Our target was the KTSC domain-containing protein.

Target sequence: MEPRWTHLTSSLLEAVAYDPAERRLRIRFRSGAIYDYDGVPPVVYDELLAAPSKGGYFSEYIRPEYSYRRVRGAEEGMPTTAR

Starting minibinder: SVLEGFDRLAREVRGNPKAVRGARIVRDYVKTNPSLAAIFARLLERADDPRSYKRLGFIIAQFARALEAQRRAQ

Here is the predicted structure of the unmutated complex.
């Protein structure tokens, strides 16, 4: 099952989608860019969601610590969601 | 208990005054906020190494600053 987007209150991050089985964190930035982060433990994802400054947490503990790639041409909505 | 979790965190991050102060402030606040206590209980239970203490101390210091800002606005 594809993870659903969780929209965030953040000046930097628009939404996240997390696949716990693959430990893949997908982030949509307010710029429109989408990146995948590999090997993100579930505890780090939970901490990101709990952080008062999600952009601050991301910059400090996610961006420098996990391999990532830009997702070009990815479908921006959930593939299975009827909207 | 969640209170014991905050006390442990304060000891583990005692080299970071902002994190220690944050742990004390948020520890007090969760006494009257059960849903927030449950969130922190889960996070504190999973913190078991220096990096996890550092990450959690960062979040808790942010929370303490937000709580202090909220008090001043009232």
């Amino acid at each position: 099952m594809e993870p659903r987007w969780t929209h965030l209150t953040s000046s930097l991050l628009e939404a996240v989608a997390y696949d716990p089985a693959e430990r893949r964190l997908r982030i949509r930035f307010r710029s429109g860019a989408i990146y995948d982060y590999d090997g993100v433990p579930p505890v780090v994802y939970d901490e990101l969601l709990a952080a008062p400054s999600k952009g601050g947490y991301f910059s400090e503990y996610i961006r420098p610590e996990y391999s990532y790639r830009r997702v070009r041409g990815a479908e921006e909505g959930m593939p299975t969601t009827a909207r | 208990s969640v209170l014991e979790g905050f006390d442990r965190l304060a000891r583990e991050v005692r080299g970071n005054p902002k994190a220690v102060r944050g742990a004390r402030i948020v520890r007090d606040y969760v006494k009257t906020n059960p849903s927030l206590a449950a969130i922190f209980a889960r996070l504190l239970e999973r913190a078991d190494d220096p990096r996890s203490y550092k990450r959690l101390g960062f979040i808790i210091a942010q929370f303490a600053r937000a709580l202090e800002a909220q008090r001043r606005a009232q």

Structures and outcomes alike were computed here, so a prediction, not an assay, decided each comparison.

## F63W+A66V

Per the model, F63W+A66V greatly enhanced recognition of the target, and this variant became the running best. Both positions sat in the binder's fourth helix. Phe63 had rested against the target's loop residue Pro52. Trp63 kept that contact and added a hydrogen bond to the backbone of target Ala50, something a phenyl ring cannot donate. Binder Ala66 had no steady partner, whereas the larger Val66 reached Pro52. Either substitution, or both, could account for the gain.

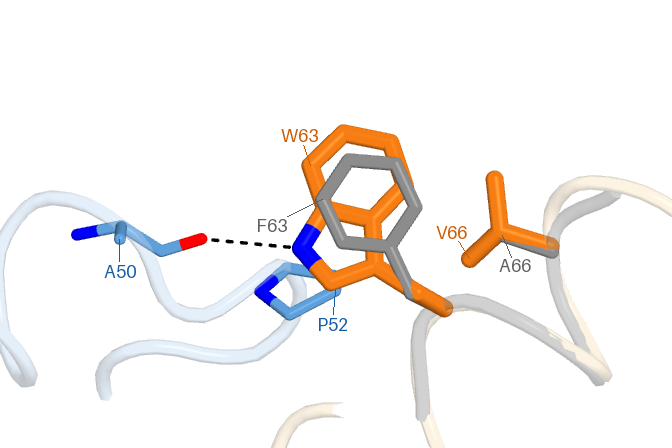
F63W+A66V beside target Ala50 and Pro52, with old side chains in gray, new ones in orange and target residues in blue. Each close-up shows one of several predicted models, with close polar atoms joined by dashes; the text goes by what most predictions agree on, which may be fewer bonds.

## R51K+F58L

The R51K+F58L variant was predicted to bind far less tightly than the running best. On helix 4, binder Arg51 had formed a salt bridge with target Glu65, and binder Phe58 had lain against the target's helical Gly56, Tyr57, Glu60 and Tyr61. Afterward, the binder could not be placed reliably. Lysine keeps the charge and leucine stays hydrophobic, so shape may have mattered, whether arginine's forked tip or phenylalanine's flat ring.

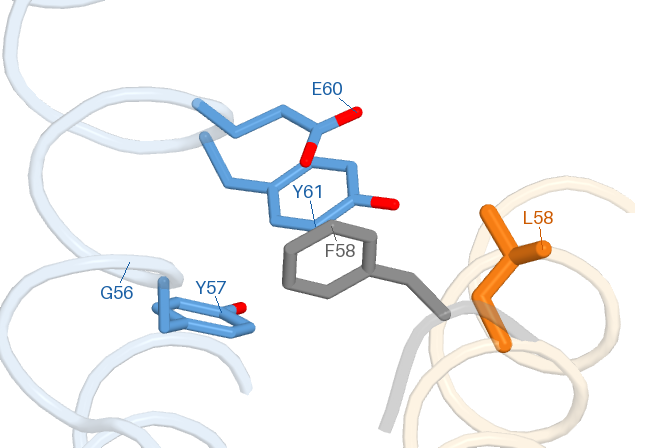
F58L with target Gly56, Tyr57, Glu60 and Tyr61.

## R51K+R55H

For R51K+R55H, modelled binding was far weaker than for the running best. Binder Arg55, also on helix 4, had touched target Val44 and Tyr61 and formed a salt bridge with Glu47. Histidine is shorter and mostly neutral, so it would probably give up that bridge, while Lys51 might hold target Glu65 less well. No dependable complex emerged to check either idea.

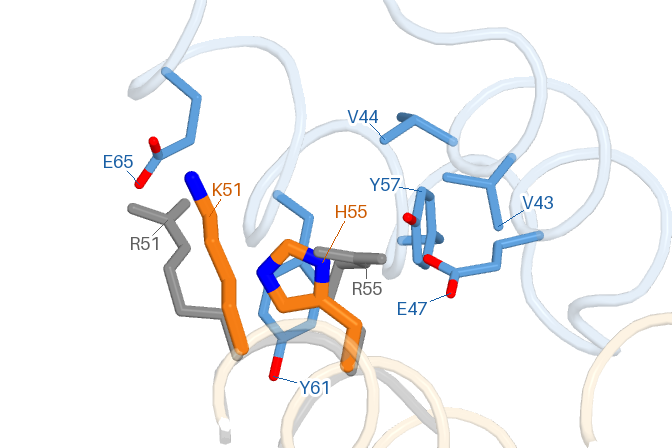
R51K+R55H near target Val43, Val44, Glu47, Tyr57, Tyr61 and Glu65.

## L43Y+F58I

According to the model, L43Y+F58I severely impaired recognition. Binder Leu43, on helix 3, had only grazed target Glu47 and Ala50, and tyrosine may have been too bulky there. Isoleucine, meanwhile, removed the binder's ring from beside target Tyr57 and Tyr61. The variant's position on the target was uncertain, so both explanations remained inferences.

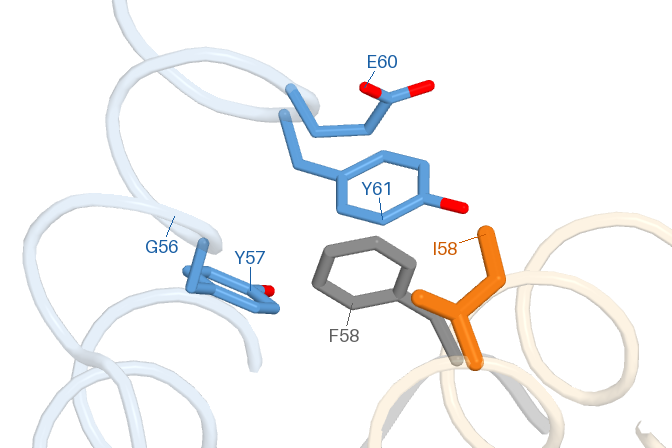
F58I laid onto the earlier design's pose, with target Gly56, Tyr57, Glu60 and Tyr61.

## I39V+L43V

Taken as a pair, I39V+L43V gave a variant expected to bind much less tightly than the running best. Yet the shorter side chains on helix 3 made fuller contact: binder Val39 with target Ala50, and binder Val43 with target Asp46 and Glu47. Binder Arg42 also reached Asp46, but Arg51 lost its salt bridge to target Glu65. Perhaps drawing one edge of the binder closer cost it at the other.

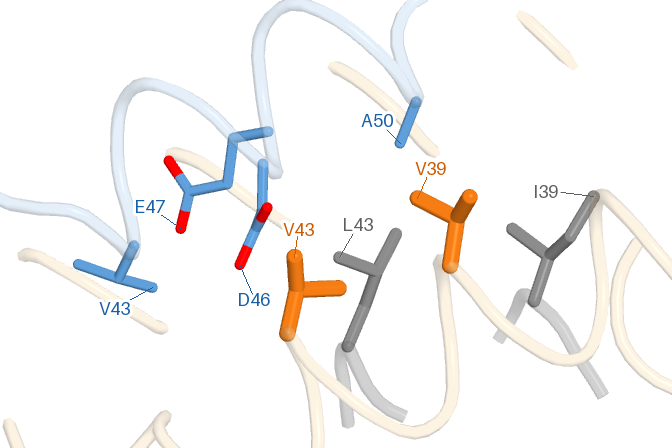
I39V+L43V facing target Val43, Asp46, Glu47 and Ala50.

## L43Y+F58L

With L43Y+F58L, computed binding fell far below that of the running best, and no convincing arrangement was found. Tyrosine again added bulk near target Glu47 and Ala50, while leucine replaced the binder's Phe58. Alongside Tyr43, then, neither aliphatic replacement for the ring was tolerated.

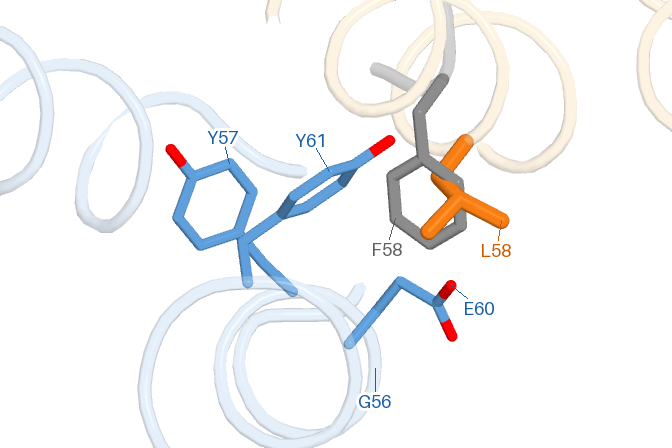
F58L beside target Gly56, Tyr57, Glu60 and Tyr61.

## F58I+Q62T

In the prediction, F58I+Q62T sharply reduced recognition and left the binder's placement unresolved. Binder Gln62, one helical turn beyond Phe58, had touched target Pro52 and hydrogen-bonded to the backbone of Ser53. Threonine is polar too, but probably too short to reach. Both new residues also branch at the beta carbon, which helices tend to dislike.

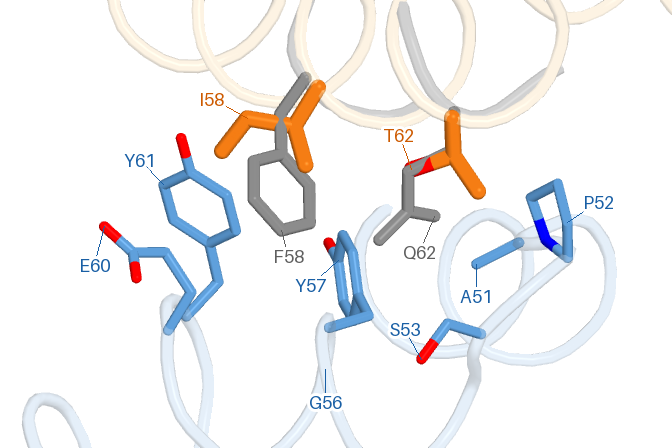
F58I+Q62T laid onto the earlier design's pose, with target residues including Pro52, Ser53, Tyr57 and Tyr61.

## R46N+G57A

The R46N+G57A variant was predicted to bind more tightly than the running best, and took its place. On helix 3, binder Asn46 kept arginine's contact with target Val43 but gave up the salt bridge to Asp46. Binder position 57 had no steady target contact before or after, so the contacts did not explain the gain. Alanine may have steadied helix 4, as it often does in place of glycine, but the two substitutions were never separated.

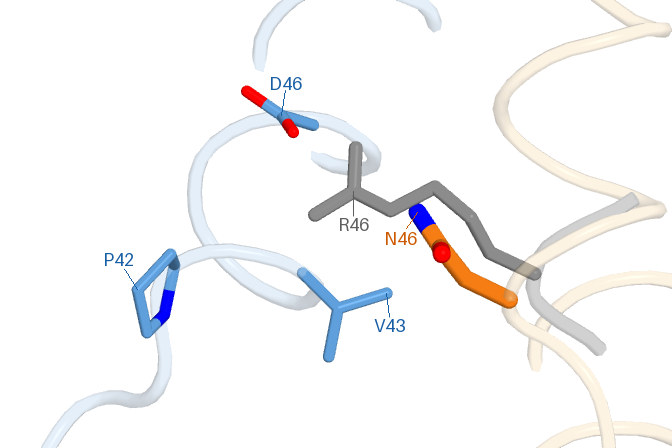
R46N beside target Pro42, Val43 and Asp46.

## W63Y+Q70E

For W63Y+Q70E, predicted binding was far weaker than for the running best. The contacts offered no explanation: binder Tyr63 kept both the hydrogen bond to target Ala50 and the packing against Pro52, and position 70, further along helix 4, stayed out of steady contact. Perhaps the smaller ring covered less surface, or the new negative charge was unwelcome near an acidic site.

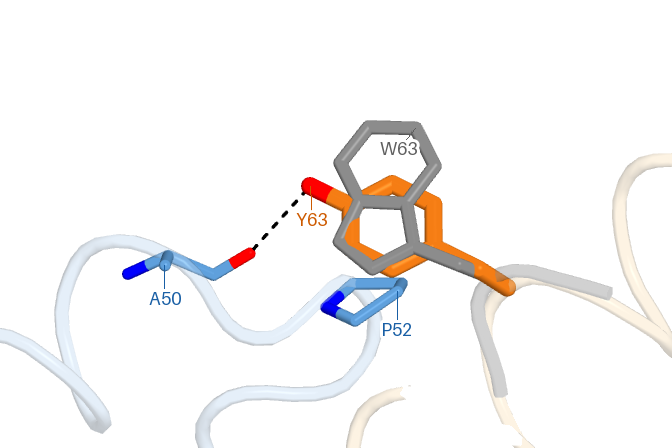
W63Y with target Ala50 and Pro52.

## L56V+F58L

Per the model, L56V+F58L greatly impaired recognition, and the complex could not be trusted. Binder Leu56 had made no lasting target contact, though valine could have unsettled helix 4. Leu58 once more removed the ring beside target Tyr57 and Tyr61, a recurring feature that made it the likelier cause.

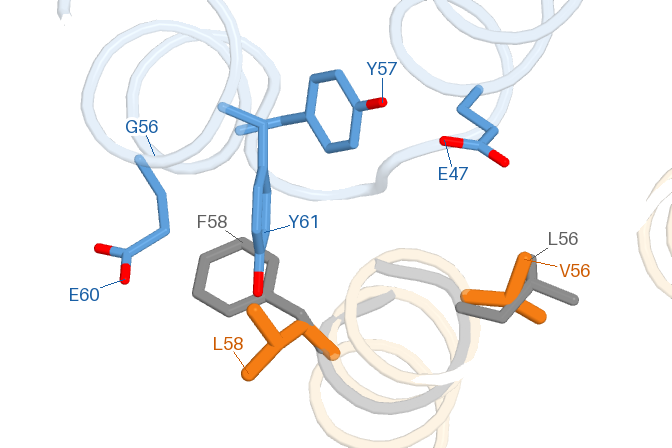
L56V+F58L laid onto the earlier design's pose, with target Glu47, Gly56, Tyr57, Glu60 and Tyr61.

## F58I+I59N

The F58I+I59N variant was expected to bind much less tightly than the running best, and it found no reliable fit. Binder Ile59 had nestled against target Glu47, Ala51 and Tyr57. Asparagine would bring a polar amide into that largely nonpolar contact, plausibly compounding the loss of the ring next door.

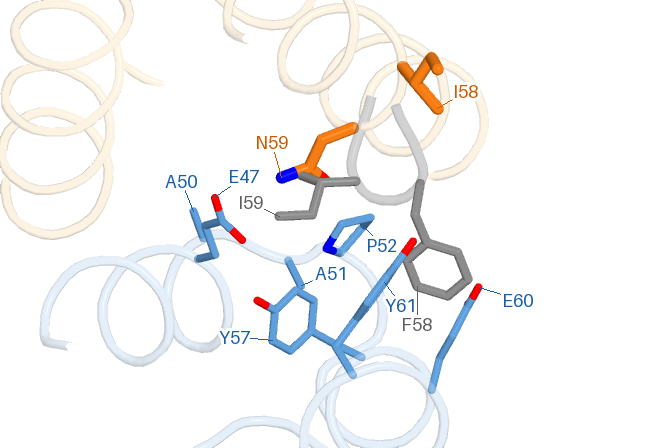
F58I+I59N among target residues including Glu47, Ala51, Tyr57 and Tyr61.

## R27Y

With R27Y alone, modelled binding dropped far below that of the running best. Neither residue at this position on binder helix 2 touched the target steadily, yet binder Arg55 lost its packing against target Tyr57. The effect was presumably indirect, through the binder's fold or the loss of a positive charge.

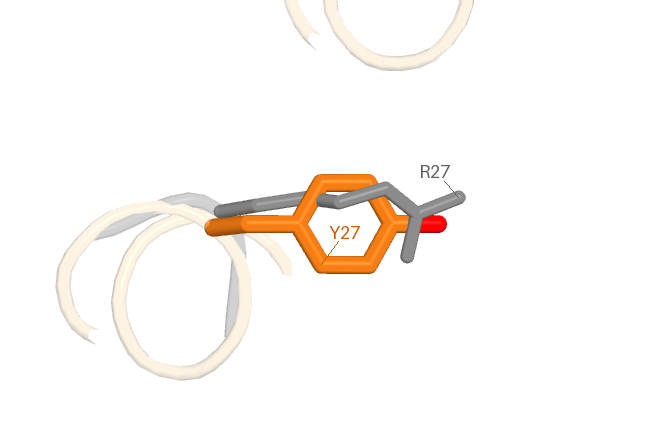
R27Y, with no target residue close enough to be drawn.

## I60A

According to the model, I60A enhanced recognition, and the variant became the running best. Neither isoleucine nor alanine at this helix 4 position had a steady target partner, but binder Leu56, a turn away, now met target Glu47. The smaller, helix-friendly side chain may have let the helix settle differently against the target.

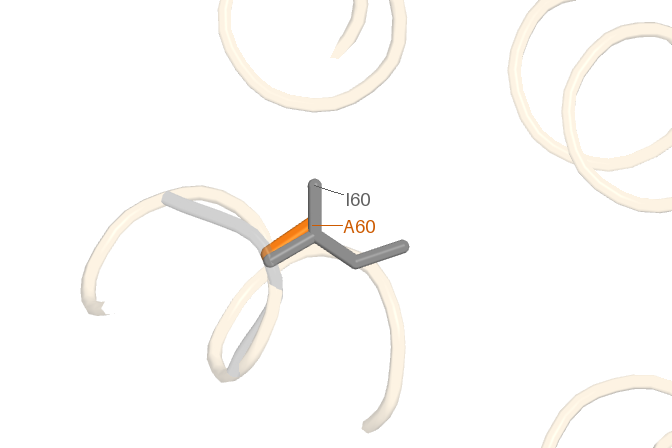
I60A, with no target residue near enough to appear.

## I59Y+W63E

Taken together, I59Y+W63E gave a variant predicted to bind far less tightly than the running best, with no settled placement. Tyrosine may have crowded the space that binder Ile59 filled by target Glu47, Ala51 and Tyr57. Glutamate could offer neither tryptophan's broad face to target Pro52 nor its hydrogen bond donor to Ala50.

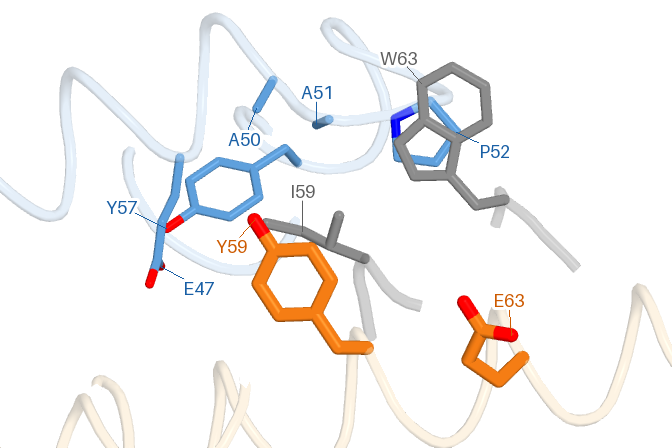
I59Y+W63E with target Glu47, Ala50, Ala51, Pro52 and Tyr57.

## L43M+R55I

For L43M+R55I, computed binding was much weaker than for the running best, and the arrangement was uncertain. By now binder Leu43 lay against target Asp46, Glu47 and Ala50, and flexible methionine may have fitted less well. Isoleucine was the more drastic substitution, since it could not keep Arg55's salt bridge to target Glu47 and probably lacked its reach toward Tyr57 and Tyr61.

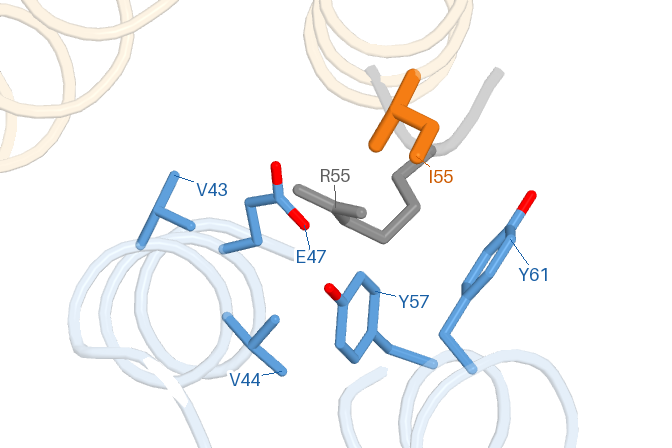
R55I near target Val43, Val44, Glu47, Tyr57 and Tyr61.

## L43K+Q62V

In the prediction, L43K+Q62V severely impaired recognition, and no credible complex formed. Lysine might seem suited to target Asp46 and Glu47, but binder Leu43 had supplied nonpolar packing there. Valine's side chain, in turn, could not replace the hydrogen bond from binder Gln62 to the backbone of target Ser53. Either loss may have contributed.

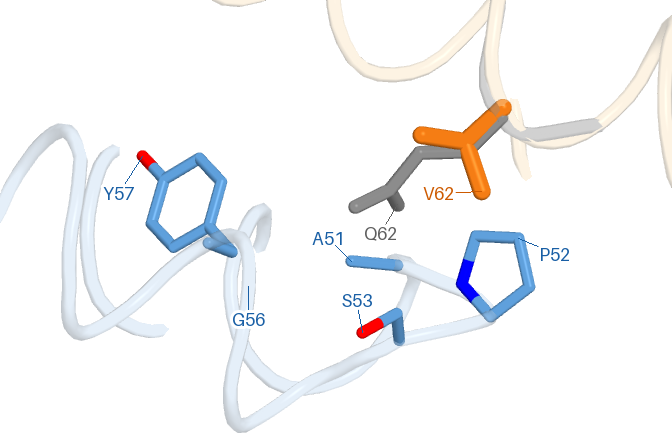
Q62V laid onto the earlier design's pose, with target Ala51, Pro52, Ser53, Gly56 and Tyr57.

## What the predictions favored

The best design overall carried R46N+G57A+I60A+F63W+A66V. It ranked far above the start, and its interface was predicted with confidence.

Its sequence: SVLEGFDRLAREVRGNPKAVRGARIVRDYVKTNPSLAAIFARLLENADDPRSYKRLAFIAAQWARVLEAQRRAQ

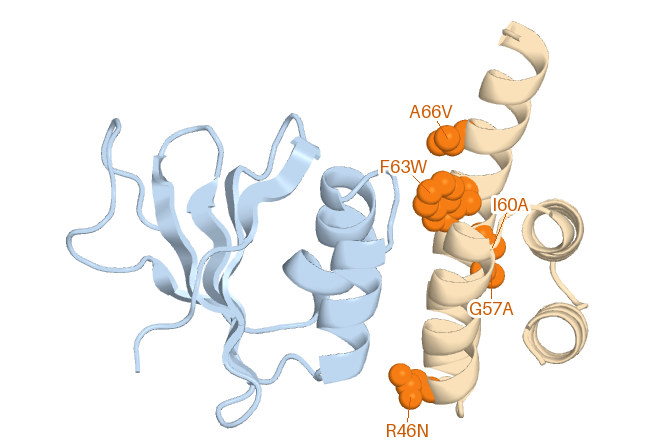
The whole final complex, with the target in pale blue, the binder in pale orange and the side chains that differ from the start as orange spheres.

So what did this target want from a binder? The predictions favored an interface carried mainly by helix 4. At its center were an aromatic Phe58 against target Gly56, Tyr57, Glu60 and Tyr61, and a compact, nonpolar Ile59 by target Ala51. Around the target's Pro52, binder Gln62 and Trp63 supplied hydrogen bonds to the backbone, and Val66 added a small hydrophobic contact. Long, positive side chains met the acidic residues, with binder Arg51 and Arg55 paired to target Glu65 and Glu47.

Helix 3 contributed nonpolar packing from Leu43, a contact from Asn46 to target Val43, and a salt bridge from Arg42 to target Asp46. Away from the contacts, the predictions favored arginine over tyrosine at binder position 27, alanine at 60, and possibly alanine at 57.

They disfavored variants that removed the binder's ring at 58, shortened residues 51, 55 or 62, or replaced Leu43, Ile59 or Trp63. All those substitutions came in pairs, so individual blame remained uncertain. The most consistent warning concerned Phe58: every variant without it was predicted to bind far more weakly.